Q: How does an antibody grip a surface that mixes acidic and basic side chains with polar loops and an exposed tryptophan? Burying polar groups costs them their water, so they need partners. The target here is the bromodomain of human BAZ1A, and the binder is an antibody Fv.

Target: GGVHELSAFEQLVVELVRHDDSWPFLKLVSKIQVPDYYDIIKKPIALNIIREKVNKCEYKLASEFIDDIELMFSNCFEYNPRNTSEAKAGTRLQAFFHIQAQKL

Starting binder: VH: QVQLQESGPGLVKPSQTLSLTCTVSGYSISSGYYWHWIRQHPGKGLEWIGSIHHSGDTDYNPSLKSLVTISADTSKNQFSLKLSSVTAADTAVYYCARTDYYLGSHRFGMDVWGQGTTVTVSS VL: DIQMTQSPSSVSASVGDRVTITCKASQSISYYVAWYQQKPGKAPEPLIYDASSLESGVPSRFSGSGSGTDFTLTISSLQPEDFATYYCQQSYSTPYTFGQGTKLEIK

Predicted complex (target, then binder):
Amino acid sequence: GGVHELSAFEQLVVELVRHDDSWPFLKLVSKIQVPDYYDIIKKPIALNIIREKVNKCEYKLASEFIDDIELMFSNCFEYNPRNTSEAKAGTRLQAFFHIQAQKL
Amino acid sequence: QVQLQESGPGLVKPSQTLSLTCTVSGYSISSGYYWHWIRQHPGKGLEWIGSIHHSGDTDYNPSLKSLVTISADTSKNQFSLKLSSVTAADTAVYYCARTDYYLGSHRFGMDVWGQGTTVTVSS
Amino acid sequence: DIQMTQSPSSVSASVGDRVTITCKASQSISYYVAWYQQKPGKAPEPLIYDASSLESGVPSRFSGSGSGTDFTLTISSLQPEDFATYYCQQSYSTPYTFGQGTKLEIK
């Protein structure tokens, strides 16, 4: 990725953060609030971390950026059953992401 | 100041469809996160009937799923409940309620409730 | 469905007392618990969201705690206006469910 591709990653992350279903994904899950989370989820990731990686130019390929975002959703669906508030938010945000990612 | 107000008939005959409307003032229905219907049976606790997400997605209590429809009319700033084939067991006080969203956080719980409307199902 | 079981079903207390009401979920629900106060003939009024966060305008004598399956609502110094029925509610998964209520009465 060149400067334009990194700008596109930043714009997409901003749109994800502004989406009202982003709340489960803004920051890493608190071990205090959810004690067993890190026993189940081994590769935790969140939008604030992805945004930092974009800012630090840590993504060399668009596929690496997409993989981190898809990991974020996969973690959500692995930890949370489909009828939970978090999984429902994840389903809607992932659908939005897939639409926005077509523009990369 | 957000206000929710239930309206509809207080008496419904068995086998008919119960129709209720929640009118929202001081807040756009499209800005909210979830819009709920809850009922409270005489001498009993609270039962969640279902909700509508601001995108139009609905979710219903499985005990009522085939009988309930929740819809929204953004032009009137209203959302509605239809419960078909009612029986005496559907006699209750019906409430509408909101779960709000705040950018950067979530607030699970129903932060604004209507006053409630009593519905009696009787022949 | 996730069952929310409240204890006690009723409590008699005096003004100034510390009152604790508990709510137990039939499975882990993280911190997705709300608490409501309901007075006769009135709609429930929100007190606590996300297990421990006070709703706007709620007096600081109310507090909530817990995560996982065990949650509490505490009133640190009971006031005359606090005599009501209290409900917990989980918002972790649908159908959303309420506890059966705890009636707080003046001794």
């Amino acid at each position: 990725g060149g400067v334009h591709e990194l700008s596109a990653f930043e714009q997409l992350v901003v749109e994800l953060v502004r989406h009202d279903d982003s709340w489960p994904f803004l920051k890493l899950v608190s071990k205090i609030q959810v004690p067993d989370y890190y026993d189940i989820i081994k590769k935790p990731i969140a939008l604030n971390i992805i945004r930092e990686k974009v800012n630090k130019c840590e993504y060399k390929l668009a596929s690496e950026f997409i993989d981190d975002i898809e990991l974020m959703f996969s973690n959500c669906f692995e930890y949370n059953p489909r009828n939970t508030s978090e999984a429902k938010a994840g389903t809607r945000l992932q659908a939005f992401f897939h639409i926005q990612a077509q523009k990369l | 100041q957000v206000q929710l107000q239930e309206s509809g008939p207080g008496l419904v005959k068995p086998s008919q469809t119960l129709s209720l409307t929640c009118t929202v003032s001081g807040y756009s229905i499209s800005s909210g996160y979830y819009w709920h219907w809850i009922r409270q049976h005489p001498g009993k606790g609270l039962e969640w009937i279902g909700s509508i997400h601001h995108s139009g997605d609905t979710d219903y209590n499985p005990s009522l799923k085939s009988l309930v429809t929740i819809s929204a009319d953004t032009s009137k700033n209203q959302f509605s409940l239809k419960l078909s084939s009612v029986t005496a067991a559907d006699t209750a006080v019906y409430y509408c309620a909101r779960t709000d969203y705040y950018l950067g956080s979530h607030r699970f719980g129903m932060d604004v409730w209507g006053q409630g409307t009593t519905v009696t199902v009787s022949s | 469905d996730i069952q929310m079981t409240q204890s006690p079903s009723s409590v008699s207390a005096s003004v100034g007392d510390r009152v604790t009401i508990t709510c137990k979920a039939s499975q882990s629900i993280s911190y997705y618990v709300a608490w409501y106060q309901q007075k006769p003939g009135k709609a429930p009024e929100p007190l606590i969201y996300d297990a421990s966060s006070l709703e706007s305008g709620v007096p600081s004598r109310f507090s909530g705690s817990g995560s996982g399956t065990d949650f509490t609502l505490t009133i640190s110094s009971l006031q005359p206006e606090d005599f009501a029925t209290y409900y917990c509610q989980q918002s972790y998964s649908t159908p959303y469910t309420f506890g059966q209520g705890t009636k707080l009465e003046i001794k």

A: The structures and binding effects discussed here are all computed rather than measured. H: and L: mark the binder's heavy and light chains, and target residues have no prefix. Numbering runs sequentially along each chain, without an antibody scheme.

At the start, the heavy chain meets Asp20, Asp21, Trp23, Lys88 and Arg92, while the light chain mainly holds the stretch from Asn83 to Glu86.

Q: In the first candidate, H:G104I + L:Y96N, the old glycine grazes Leu26 and the old tyrosine hydrogen-bonds to Ser85. True or false: the pair boosts affinity.

A: False; predicted affinity falls sharply. No reliable pose emerges, so contacts cannot explain it. Lost loop flexibility or the missing hydrogen bond could be responsible.

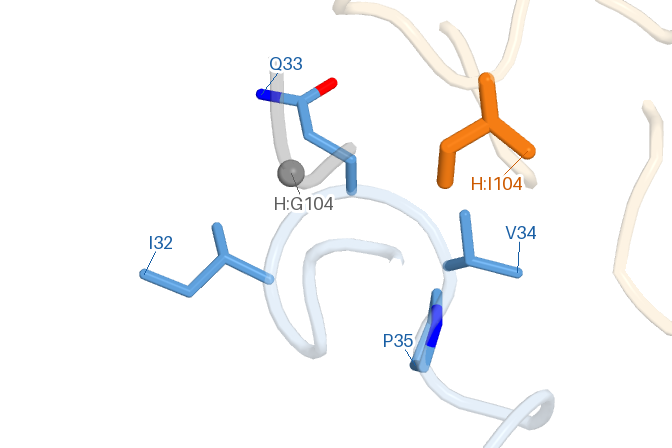
H:G104I near Ile32, Gln33, Val34 and Pro35, with the old binder overlaid on the new pose, the old residue gray, the new one orange and target residues blue. Only one of the repeated predictions is pictured each time, with dashes for its possible hydrogen bonds; the text follows the consensus of the predictions, so the two can differ.

Q: H:His54, in CDR-H2, rests against Asp20 and hydrogen-bonds to it. Is H:H54R a stronger or weaker binder than the starting design?

A: Much weaker, by prediction. Arginine seems a natural partner for aspartate, but the pose is too uncertain to show what goes amiss.

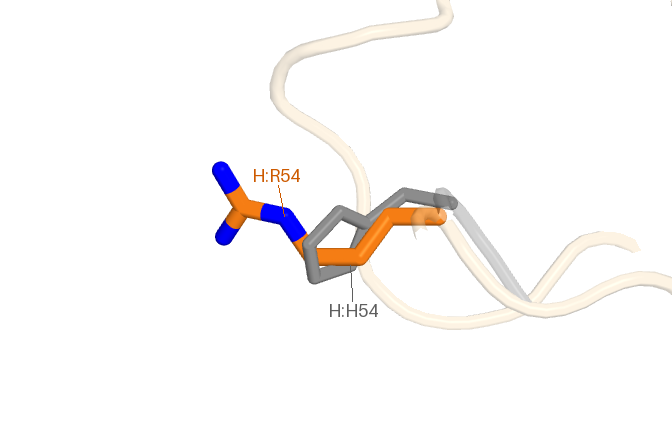
H:H54R with the old binder overlaid on the new pose and no target residue close enough to draw.

Q: Take H:Y102E + L:S30R + L:S93A. H:Tyr102 has no lasting contact, L:Ser30 brushes Gln33 and Val34, and L:Ser93 lies against Asn83 and Thr84. Does this improve binding, or is it a liability?

A: It's a large predicted liability, so the starting design stays. The binder again has no dependable placement, and no single change can be blamed.

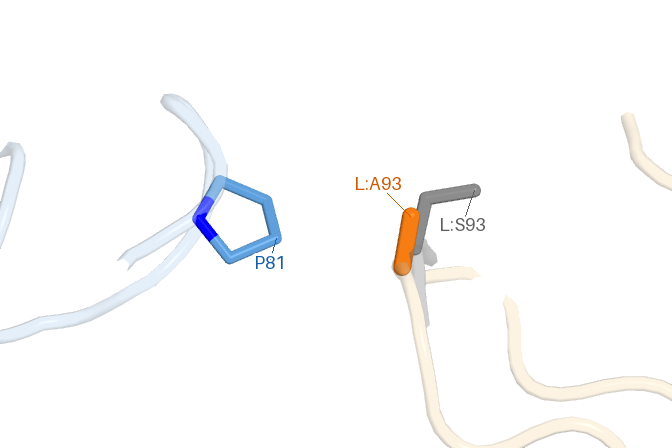
L:S93A near Pro81, with the old binder overlaid on the new pose.

Q: H:His106, in CDR-H3, sits against Trp23. True or false: H:H106F + L:S93A, which also replaces that serine beside Asn83 and Thr84, boosts affinity.

A: True, predicted affinity rises, and both changes carry forward. H:Phe106 still meets Trp23, and L:Ala93 keeps both neighbours. Phenylalanine may suit the indole better than polar histidine does, and the serine hydroxyl seems dispensable, though their contributions aren't separated.

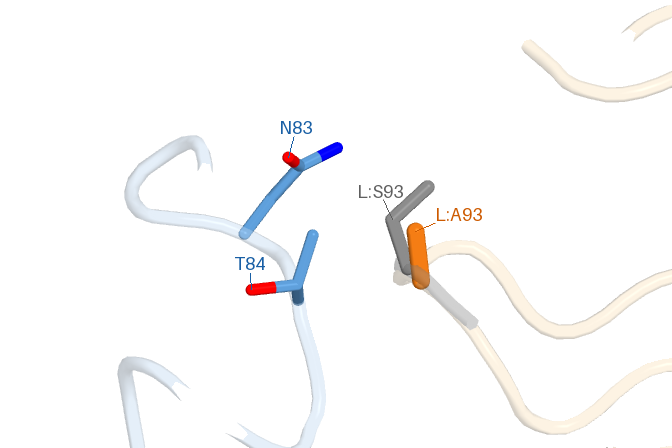
L:S93A beside Asn83 and Thr84.

Q: On this new background, H:His54 still hydrogen-bonds to Asp20. Is H:H54R stronger or weaker than the best design so far?

A: Neither; it's predicted to be about on par and isn't kept. The arginine forms a salt bridge with Asp20, while H:Phe106 gains contact with Asp20 and L:Tyr32 with Trp23. The bridge may only repay the cost of desolvating two charges. Since the same change was so damaging earlier, its effect evidently depends on context.

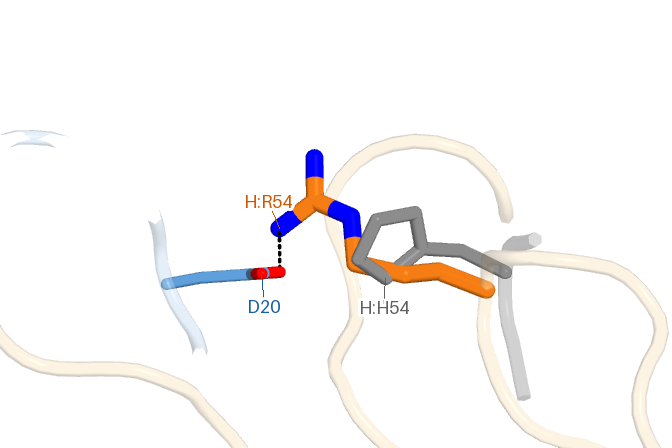
H:H54R beside Asp20.

Q: H:Leu103, in CDR-H3, makes no consistent contact. Does H:L103W improve binding, or is it a liability?

A: It's a liability in the model. The tryptophan finds no steady partner either. H:Asp57 gains a salt bridge to Arg92 and H:Tyr33 settles against Trp23, but Asp20 loses its H:His54 hydrogen bond and H:Tyr33 contact, and H:Asp59 packs less against Lys88. The added bulk may disturb neighbouring loops.

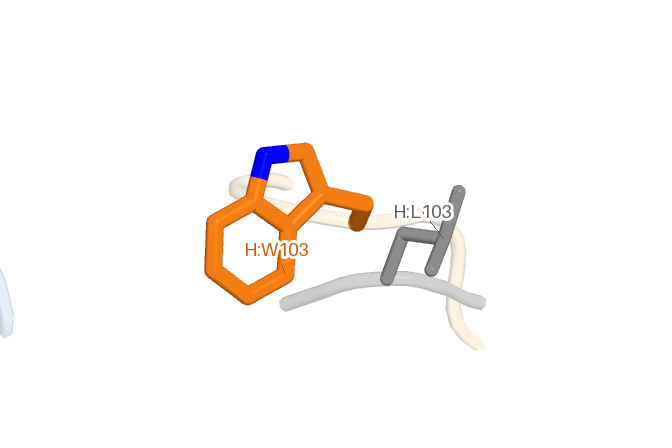
H:L103W, with no target residue near enough to show.

Q: Consider H:H54R + L:S30R + L:S91W. The histidine bonds to Asp20, L:Ser30 skims Gln33, and L:Ser91 has a backbone hydrogen bond to Ser85. True or false: affinity goes up.

A: True, computed affinity increases, and all three carry forward. In CDR-L1, L:Arg30 forms a salt bridge with Glu86, hydrogen-bonds to Gln33 and leans on Val34. H:Arg54 pairs with Asp20, L:Trp91 keeps the backbone bond, and H:Asp57 bridges to Arg92.

L:Arg30 is a plausible contributor, since its length and charge reach an acid that serine cannot. It isn't isolated, though, and it also appeared in a candidate that fared badly.

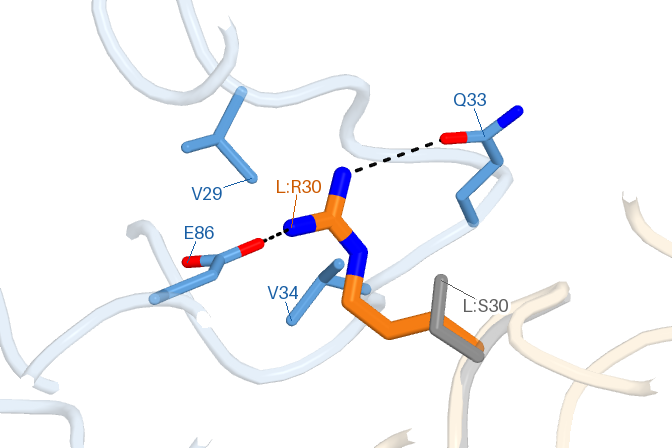
L:S30R among Val29, Gln33, Val34 and Glu86.

Q: H:Met110, near the end of CDR-H3, has no stable target contact. Is H:M110L stronger or weaker than the best design so far?

A: Neither; modelled binding is comparable, and methionine stays. Leucine also lacks a partner, which may explain the tolerance. Elsewhere, L:Arg30 gains a hydrogen bond to Asn80, while the H:Asp57 bridge and L:Tyr31's contact with Gln33 disappear.

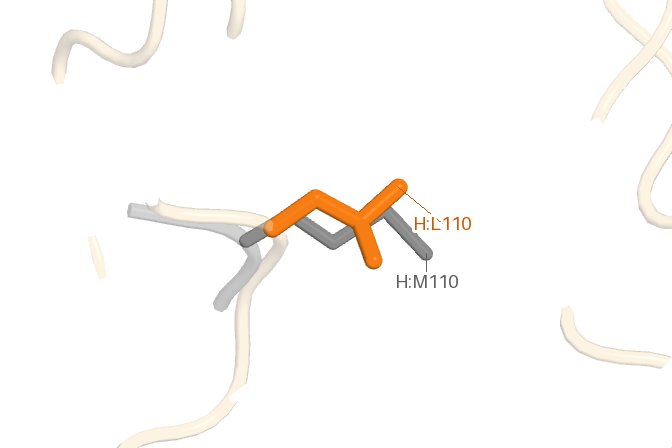
H:M110L, with no target residue within drawing range.

Q: In H:L103W + H:F106M + L:A93S, the old leucine is unengaged, the phenylalanine touches Trp23, and the alanine touches Asn83 and Thr84. Improvement or liability?

A: Neither; it's predicted to be neutral and isn't adopted. Methionine and serine keep those contacts, and the tryptophan remains unengaged. H:Tyr34 loses its hydrogen bond to Arg92, and L:Tyr31 leaves Gln33. Methionine's fit suggests that nonpolar bulk at H:106 may serve without a ring.

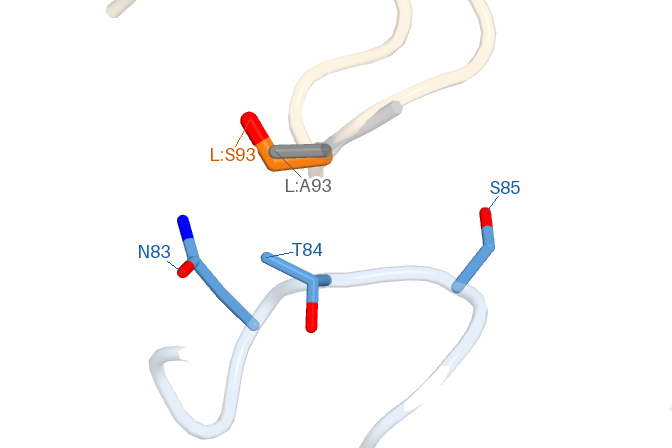
L:A93S beside Asn83, Thr84 and Ser85.

Q: H:Tyr101 lies against Asp20, while the next two residues have no regular partners. True or false: H:Y101F + H:Y102E + H:L103W boosts affinity.

A: False; expected affinity stays level, so the set is dropped. H:Phe101 keeps the Asp20 contact without a hydroxyl, H:Glu102 finds no partner, and H:Trp103 reaches Arg18. H:Tyr33 gains contact with Asp21, but the H:Asp57 bridge goes, so gains and losses may cancel.

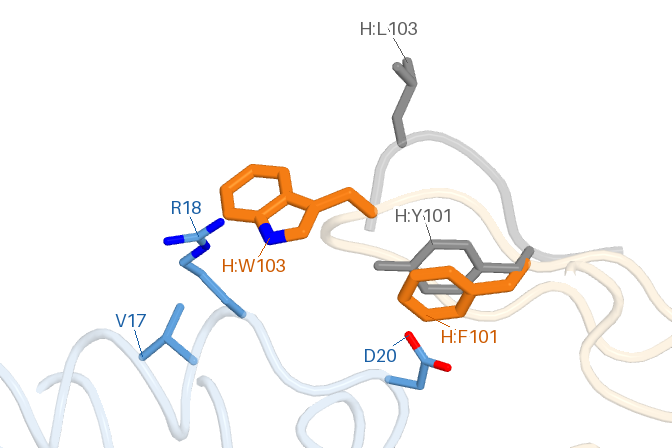
H:Y101F + H:L103W with Val17, Arg18 and Asp20.

Q: What about H:Y101F + H:L103W + L:Y31T? Again H:Tyr101 touches Asp20 and H:Leu103 is free, while L:Tyr31 rests on Gln33. Stronger or weaker?

A: Stronger by prediction, making this the best design so far. H:Trp103 now nestles against Val17 and Leu26 and hydrogen-bonds to the Val17 backbone. Indole suits such a spot, offering a broad nonpolar face and an NH donor. H:Phe101 stays on Asp20, H:Tyr33 leaves it, and H:Phe106 adds Ser85.

L:Thr31 makes no steady contact. Removing that tyrosine may let the binder settle so the tryptophan fits, but this is an inference; H:L103W alone was unfavorable.

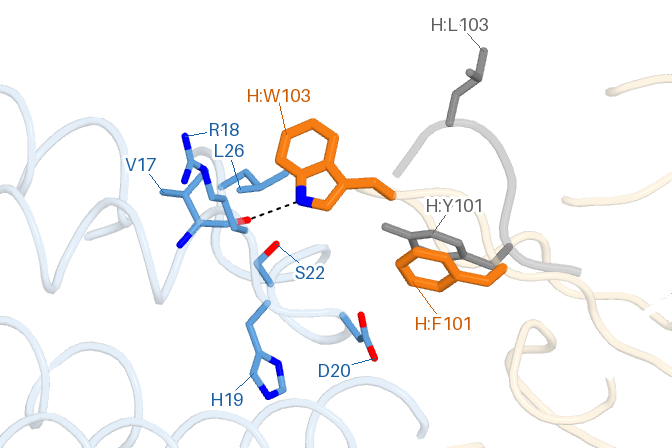
H:L103W + H:Y101F near Val17, Arg18, Asp20 and Leu26, with the old binder overlaid on the new pose.

Q: H:D59W + H:W103Y replaces that tryptophan on Val17 and Leu26, plus a CDR-H2 aspartate that forms a salt bridge with Lys88. Does it improve binding, or is it a liability?

A: It's a severe liability in the predictions. H:Trp59 touches Lys88 but cannot pair with its charge. H:Tyr103 lies against Arg18, without the Val17 and Leu26 contacts. Arg92 loses its bonds to H:Tyr34 and H:Asp57, and H:Arg54 packs less against Asp20. New hydrogen bonds from L:Thr94 and L:Tyr96 to Lys88 apparently fail to compensate. Either change could dominate the loss.

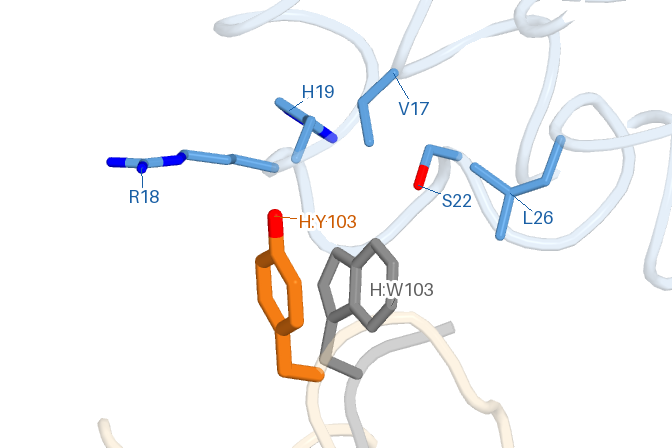
H:W103Y near Val17, Arg18, His19, Ser22 and Leu26.

Q: H:Tyr102 still has no persistent contact. True or false: H:Y102E alone boosts affinity.

A: False; predicted affinity holds level, and tyrosine stays. Glutamate is likewise unengaged, and L:Thr94 loses a hydrogen bond to the Asn83 backbone. This candidate differs from the earlier H:Y101F + H:Y102E + H:L103W only by L:Y31T, which indirectly suggests that the threonine matters to the gain.

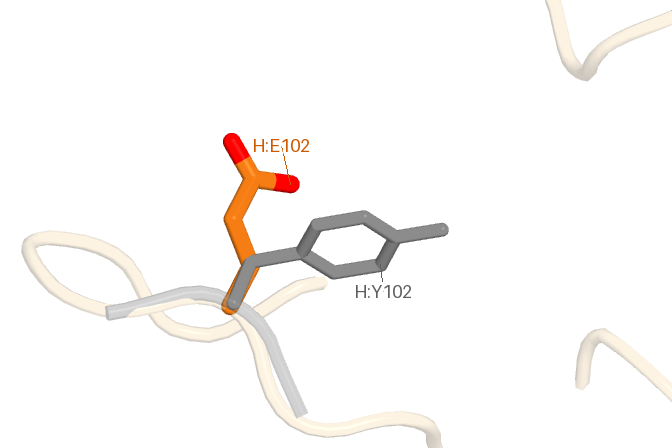
H:Y102E, with no target residue close enough to appear.

Q: H:Phe108, in CDR-H3, presses against Trp23. Is H:F108S stronger or weaker than the best design so far?

A: Neither; it's computed to be about equal and isn't kept. Serine gives up Trp23, and packing of L:Tyr32 against Glu86 and L:Thr94 against Lys88 also disappears. The contacts don't explain why this costs so little.

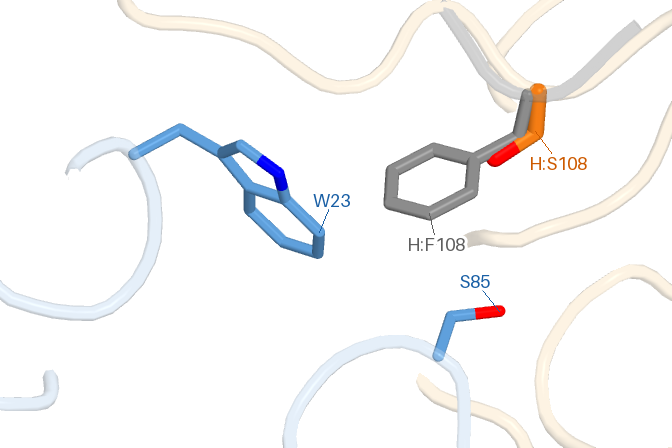
H:F108S with Trp23 and Ser85.

Q: Which design comes out best overall?

A: The one carrying H:H54R + H:Y101F + H:L103W + H:H106F + L:S30R + L:Y31T + L:S91W + L:S93A. It is predicted to bind far better than the start, with a confidently modelled interface.

Final binder: VH: QVQLQESGPGLVKPSQTLSLTCTVSGYSISSGYYWHWIRQHPGKGLEWIGSIHRSGDTDYNPSLKSLVTISADTSKNQFSLKLSSVTAADTAVYYCARTDFYWGSFRFGMDVWGQGTTVTVSS VL: DIQMTQSPSSVSASVGDRVTITCKASQSIRTYVAWYQQKPGKAPEPLIYDASSLESGVPSRFSGSGSGTDFTLTISSLQPEDFATYYCQQWYATPYTFGQGTKLEIK

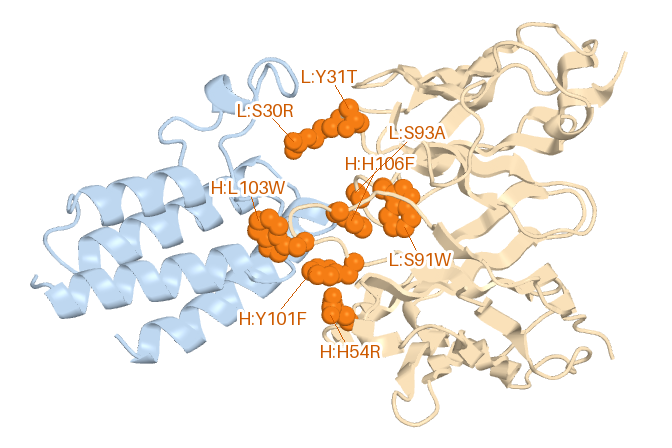
The whole final complex, with the target pale blue, the binder pale orange and side chains that differ from the start as orange spheres.

Q: So what does this target want from a binder?

A: The predictions favor complementary charges: arginine at L:30 for Glu86 and at H:54 for Asp20, and aspartate at H:59 for Lys88 and H:57 for Arg92. They favor a nonpolar side chain at H:106 against Trp23, and tryptophan at H:103 against Val17 and Leu26 when accompanied by H:Phe101 and the smaller L:Thr31.

CDR-L3 holds Asn83 through Ser85 largely by backbone hydrogen bonds, with a small residue at L:93. Tyrosines at H:33, H:34, L:32 and L:96 supply further hydrogen bonds, while H:102, H:108 and H:110 tolerate the single changes tried.

The predictions argue against replacing H:Gly104 together with L:Tyr96, or H:Asp59 together with H:Trp103, and against adding bulk that finds no partner. They also favor judging changes in combination, since H:H54R and H:L103W both belong to the best design although neither helps alone.